The target was a GNAT family N-acetyltransferase from Carnobacteriaceae.

Target sequence: MITYSMTKEITDEQLRQLYTSVGWCAYTNTFDDLSILLDKAIQVITAWDDNKLVGLIRTIGDGVYVEVIQDLLVLPEYQGNGIGKYLLTRACEGAEDKKQVFLLTESGAENKKALSFYSKQPYFSAFSGISITGFYKTQHILK

Starting nanobody, numbered sequentially along the chain: EVQLVESGGGVVQPGGSLRLSCVASRITDGPRTMAWYRQTPGNQRDWLATILRRGGTNYADSVKGRFTVSRDNAKNTVYLQMNSLRPEDTALYYCRDLLDDYWGQGTLVTVSS

Folding the sequences together gives this model.
């Protein structure tokens, strides 16, 4: 039975297991303790199979106007069981007092499953057809 | 388990208005995030509007400006106000509990002159 929690008391080991399982190595390569990702988050919502962390959604923002859904992760063997939908719905509910809510994801063919998932959710519009564009910069972070 | 019952469908002339209701029962954990959909024969259900627990809303482009979703949490009821109805709005209209993925039975709207 899957249970959900808003606790930020999650061990580094649990976080690393989840993030590496989905191939998100940028964070695991940058930080010695992944719990630092949770410290500044506006929302952290987690999914559990007993004591096993199987899913997580993390949002960031200014707390007043804008919120960004930064991470949505579900262990591969638990995907397709409604966990991602539940996490996303709860995050959207927690952000309903924010004027702007964004989700950014890769647009390539290797991300087709995630793109299909997001396009079916009744919360977001794609940027096409609106007067918004994005610009991107990436940097190496010194510890 | 949550039970959803739609009502308010009927026959209306083009340009007319209808207000649909969706009453939710057996709710134990507070108001539900709800959505309205419609379905024409031979087609998939099309999303129309979503309303969050505290009233935040989002609409499909096809109905934005004509349809308004609202809620009365004291009555566990979600409404769909449909204005400026067109023949292409003829469909079976459903409400959906997005969290647990429950559907109502639907209420029929016919727009005909």

All structures and outcomes described here were computed rather than measured, and remain unverified predictions.

## Variant 1: T33→Y/R54→Y

In the binder's CDR1, T33 lay against target T89 and hydrogen-bonded to E93. In CDR2, R54 held target E96 through a salt bridge and a backbone hydrogen bond. When we introduced T33→Y/R54→Y, what we saw was looser predicted binding than for the starting design, which remained the current lead. The variant could not be placed reliably on the target. Crowding at position 33 or the lost charge at 54 may have been responsible, but the changes were not separated.

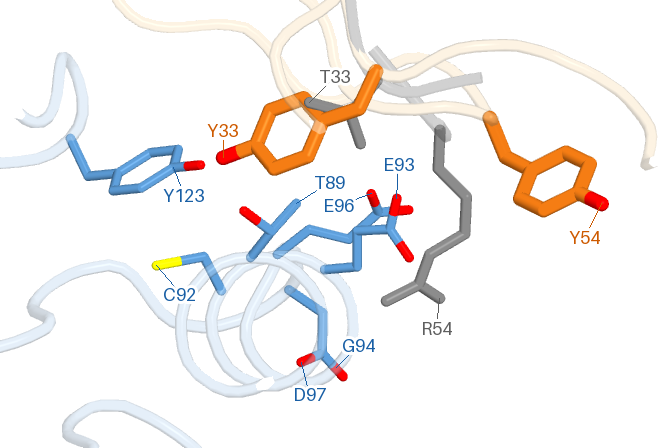
T33→Y/R54→Y with target T89, E93, E96 and D97, showing old side chains in gray, new ones in orange and target residues in blue. These views use one predicted model apiece and draw its polar contacts as dashes; the text follows the consensus of the predictions, so the two can differ.

## Variant 2: M34→V/L52→F

Binder M34 in CDR1 had no lasting contact with the target, while L52 in CDR2 rested against target E96 and Y123. There was reason to expect that M34→V/L52→F made binding much stronger, and this variant became the current lead.

V34 also stayed out of the interface, but F52 reached target C92 and E93 as well as E96 and Y123. Binder W47 gained a hydrogen bond to the P122 backbone and contact with Y123, although binder N58 lost its hydrogen bond to Y123. The larger ring plausibly filled space between the target's helix and loops, but a contribution from V34 could not be excluded.

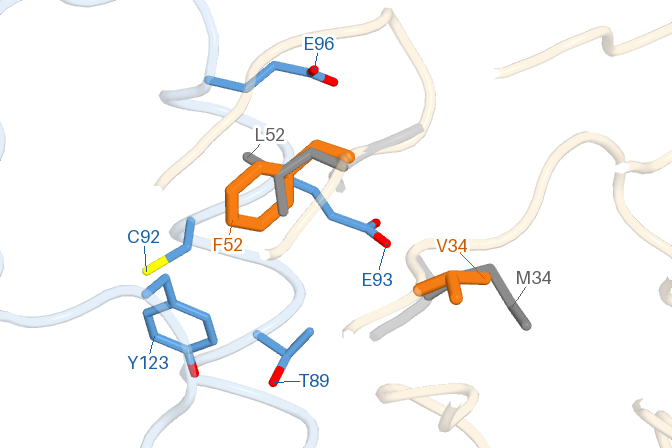
M34→V/L52→F with target C92, E93, E96 and Y123.

## Variant 3: D101→E

Binder D101 in CDR3 formed a salt bridge with target K85. The thing to know about D101→E was that it weakened the predicted interaction, so the current lead was kept. Despite retaining the charge, E101 made no stable target contact, and binder L99 lost touch with target R90 and E93. The extra methylene probably put the carboxylate out of position for the lysine.

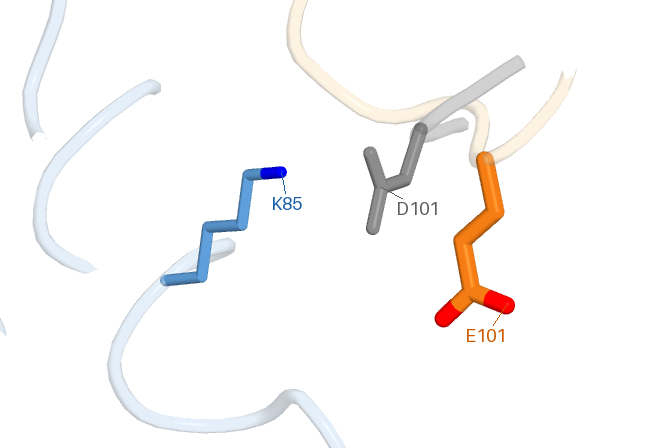
D101→E with target K85.

## Variant 4: D101→L

The same aspartate, the partner of target K85, was next replaced by a hydrophobic residue. The short version for D101→L was likely worse binding, and the change was dropped. L101 did not engage the target, and binder L99 traded its contacts with R90 and E93 for one with K85. Together, the two substitutions suggested that this position needed both the charge and the short reach of aspartate.

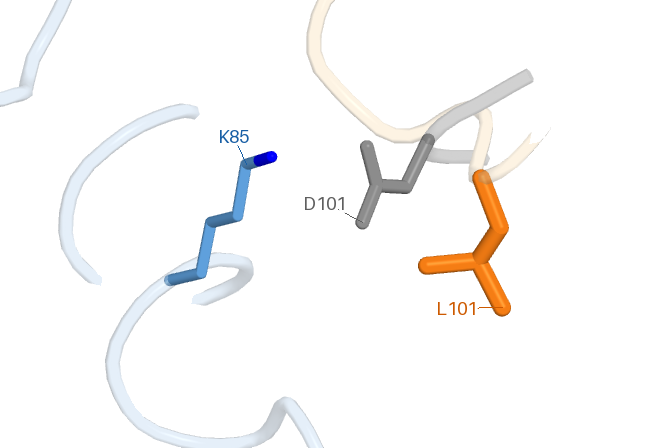
D101→L with target K85.

## Variant 5: L99→Y

Binder L99 in CDR3 lay along a target helix, touching Y86, T89, R90 and E93. The predicted affinity of the L99→Y variant, set against the current lead, came out far behind, and leucine was retained. No dependable binding arrangement emerged. A long, rigid aromatic side chain may have been too large for this patch of helix.

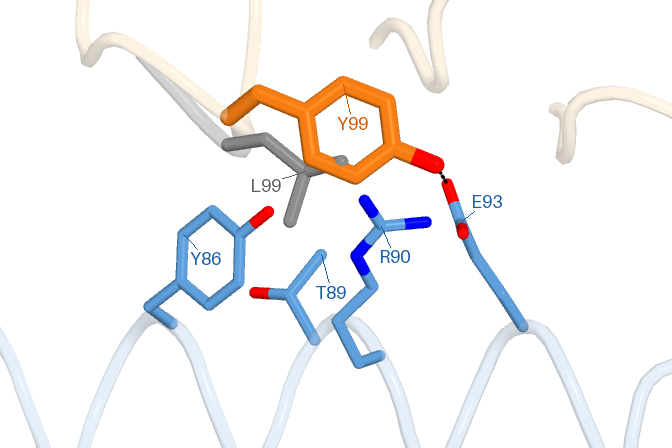
L99→Y with target Y86, T89, R90 and E93.

## Variant 6: L98→Y

The neighbouring CDR3 residue, L98, sat against target P122 and Y123. When we introduced L98→Y, the model showed much looser binding, and the current lead stood.

Y98 kept P122 and formed hydrogen bonds with target K85 and Q121, but lost Y123. Elsewhere, binder G55 lost its hydrogen bond to E96, and binder T33 and L99 each gave up a contact with the helix. The tyrosine seemed to win its new bonds at the expense of the wider fit.

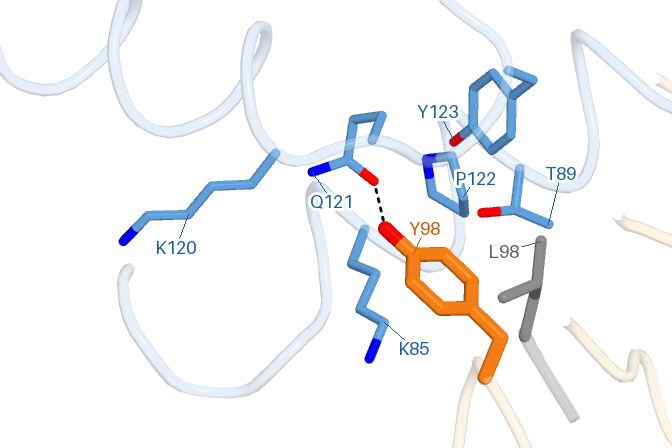
L98→Y with target K85, Q121, P122 and Y123.

## Variant 7: G55→N

Binder G55 in CDR2 made a backbone hydrogen bond to target E96. There was reason to expect that G55→N made binding stronger, and it was carried forward in the current lead. N55 kept that bond, and binder R54 gained one to the backbone of target G94. Asparagine tolerates many of the turn conformations open to glycine while being less flexible, so it may have steadied the loop.

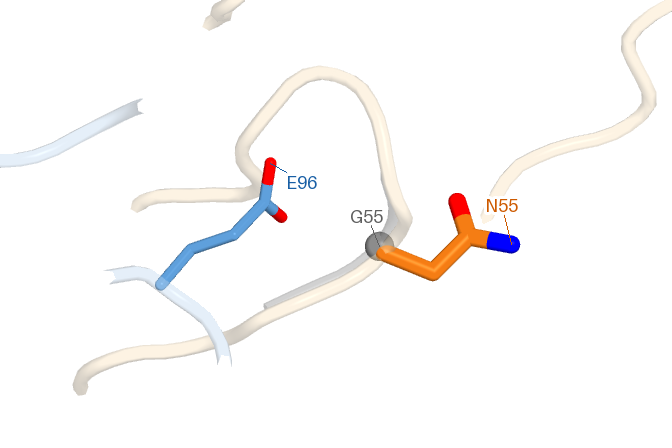
G55→N with target E96.

## Variant 8: N58→E

Binder N58 in CDR2 now rested against target Y123. The thing to know about N58→E was that it weakened the modelled interaction, and it was not adopted. E58 still touched Y123, and binder Y37 gained contact with P122, so the contacts did not explain the decline. One possibility was the cost of partly burying a charge with no partner.

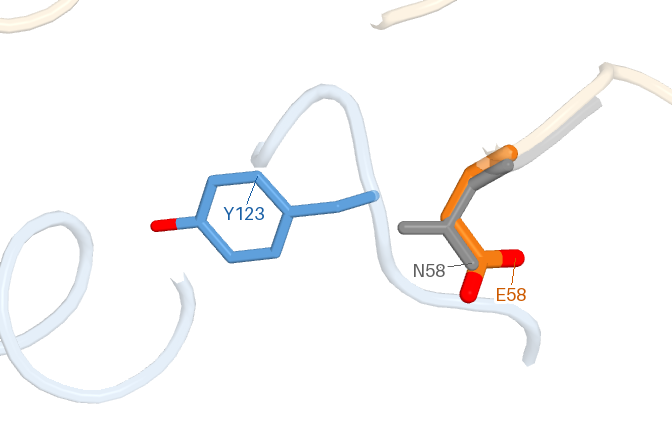
N58→E with target Y123.

## Variant 9: R96→K

Binder R96 in CDR3 lay close to target K85, bringing like charges together. The short version for R96→K was likely worse binding, leaving the current lead in place. K96 had no persistent target contact, and the salt bridge between binder D101 and K85 disappeared. The arginine may therefore have helped to organize CDR3 in a way that lysine could not.

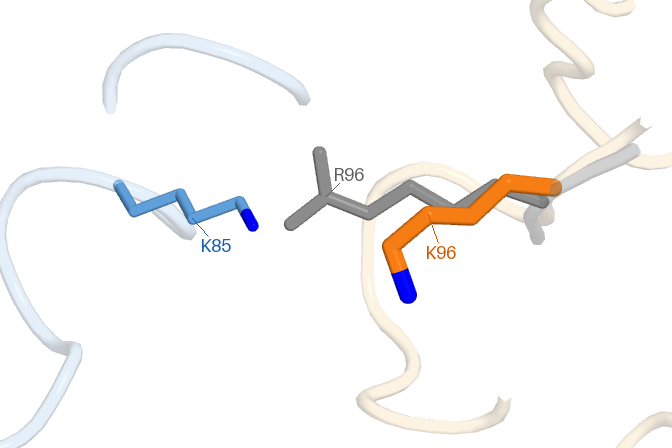
R96→K with target K85.

## Variant 10: L99→I

In the current lead, binder L99 touched target Y86, T89 and R90. The predicted affinity of the L99→I variant came out about even with that lead, which was kept. I99 covered the same residues and also reached E93. A branched aliphatic side chain of the same size apparently suited the helix about equally well.

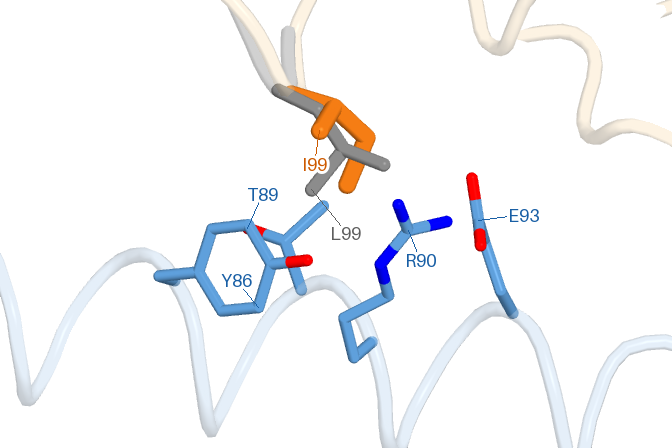
L99→I with target Y86, T89, R90 and E93.

## Variant 11: R96→D

This change reversed the charge of binder R96, which sat near the positive target K85. When we introduced R96→D, what we saw was far looser predicted binding, and arginine stayed.

D96 only grazed K85, and binder R54 lost a salt bridge with target D97. The opposite charge thus produced no useful new pairing. Since lysine had also fared worse, arginine's shape or hydrogen bonding probably mattered more than the apparent repulsion.

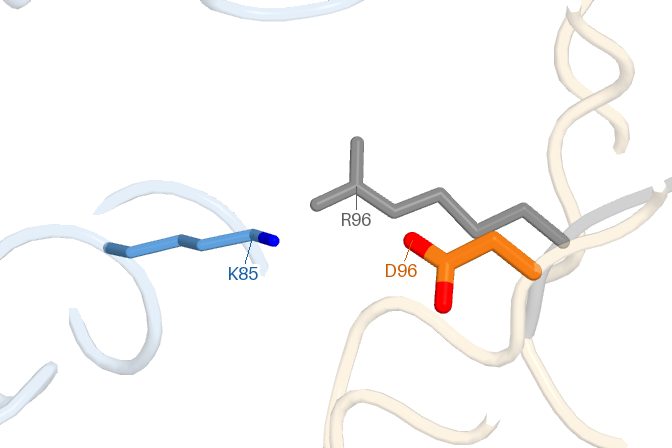
R96→D with target K85.

## Variant 12: T33→H

Binder T33 lay against target E93 and hydrogen-bonded to it. There was reason to expect that T33→H made binding much weaker, and the current lead was unchanged. As with the earlier variant carrying tyrosine here, the model found no convincing complex. Histidine can also donate a hydrogen bond, so the likely difficulty was fitting a ring so close to the helix.

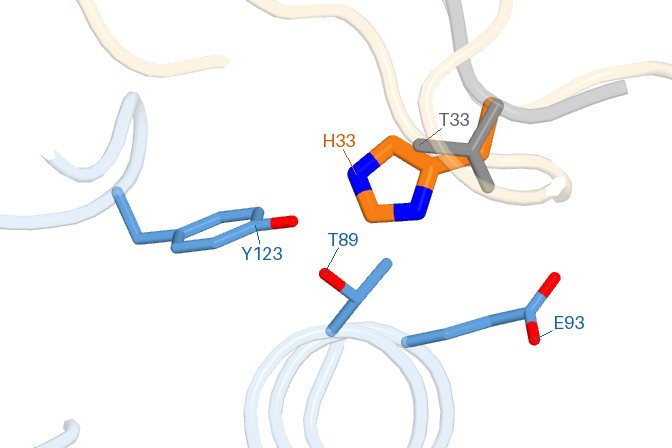
T33→H with target T89, E93 and Y123.

## Variant 13: T50→I/F52→P

In CDR2, binder T50 hydrogen-bonded to the backbone of target P122, while F52 spanned C92, E93, E96 and Y123. The thing to know about T50→I/F52→P was that it greatly weakened the predicted interaction, so neither change was kept.

I50 touched P122 and Y123 but had no hydroxyl for the hydrogen bond, and P52 reached only E96 and Y123. Binder W47 also lost its bond to P122 and its contact with Y123. New hydrogen bonds from binder N55 and N58 evidently did not compensate. Either change could have caused the decline.

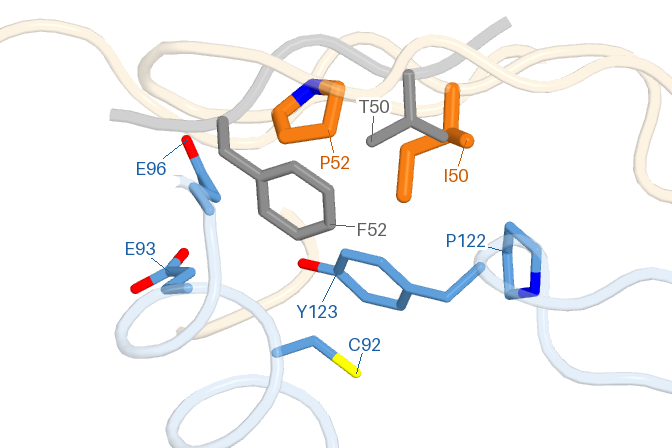
T50→I/F52→P with target C92, E93, E96, P122 and Y123.

## Variant 14: G56→S

Binder G56 in CDR2 engaged target E96 through a backbone hydrogen bond alone. The short version for G56→S was likely better binding, and the variant became the current lead. S56 preserved that bond, settled against E96 and added a side-chain hydrogen bond to it. The small hydroxyl group probably supplied the glutamate with another partner without disturbing the loop.

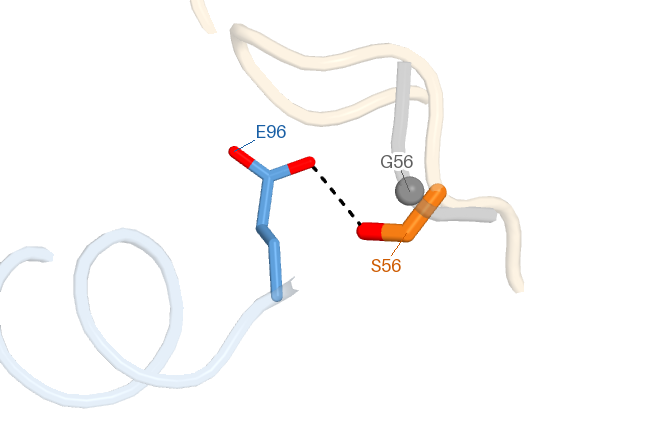
G56→S with target E96.

## Variant 15: L99→S

Binder L99 lay against target Y86, T89, R90 and E93. The predicted affinity of the L99→S variant, set against the current lead, came out far behind, and the change was discarded. S99 merely brushed Y86 and E93. Serine was probably too small and polar to cover the surface that leucine and isoleucine had occupied.

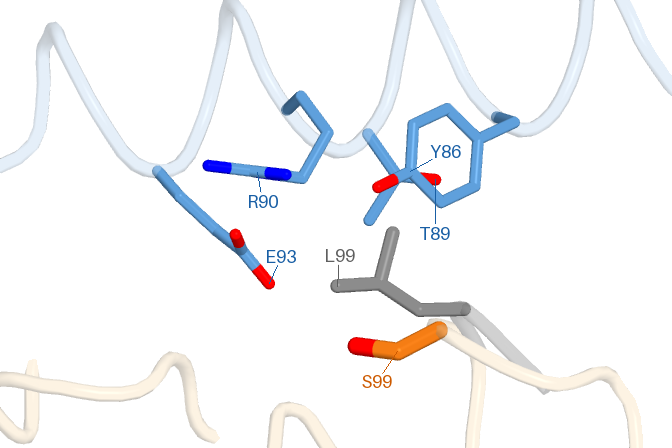
L99→S with target Y86, T89, R90 and E93.

## The resulting design and the target's preferences

The best design overall was variant 14, carrying M34→V/L52→F/G55→N/G56→S. Its interface was modelled with confidence, and it was predicted to bind far better than the starting nanobody.

Final sequence: EVQLVESGGGVVQPGGSLRLSCVASRITDGPRTVAWYRQTPGNQRDWLATIFRRNSTNYADSVKGRFTVSRDNAKNTVYLQMNSLRPEDTALYYCRDLLDDYWGQGTLVTVSS

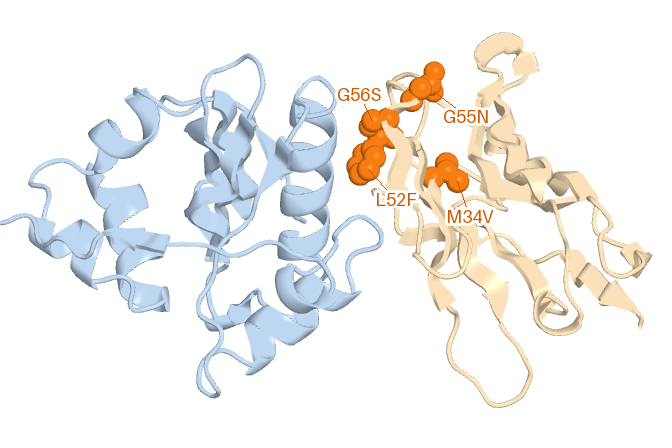
The final complex, with the target in pale blue, the binder in pale orange and side chains that differ from the start as orange spheres.

The predictions favored a CDR2 built around the target's acidic E93, E96 and D97. Binder R53 formed a salt bridge with E93, R54 paired with E96 and D97, and the backbone from 53 to 56 hydrogen-bonded to E96. Asparagine at 55 and serine at 56 each did better than glycine. Phenylalanine at 52, introduced together with V34, linked this region to target Y123. Binder W47, T50 and L98 held the P122–Y123 loop, with neutral N58 alongside.

Along the target helix, the predictions favored a small hydrogen-bonding threonine at binder position 33, leucine or isoleucine at 99, and aspartate at 101 to pair with K85. Arginine was preferred at 96 despite the nearby like charge.

They argued against rings at binder positions 33, 98 and 99, a small polar residue at 99, glutamate at 58, and longer or uncharged replacements for D101. Lysine and aspartate at 96 were also disfavored, as were the pairs T33→Y/R54→Y and T50→I/F52→P. The predicted gains all came from variants that added contacts around CDR2 while preserving its hydrogen bonds to target E96.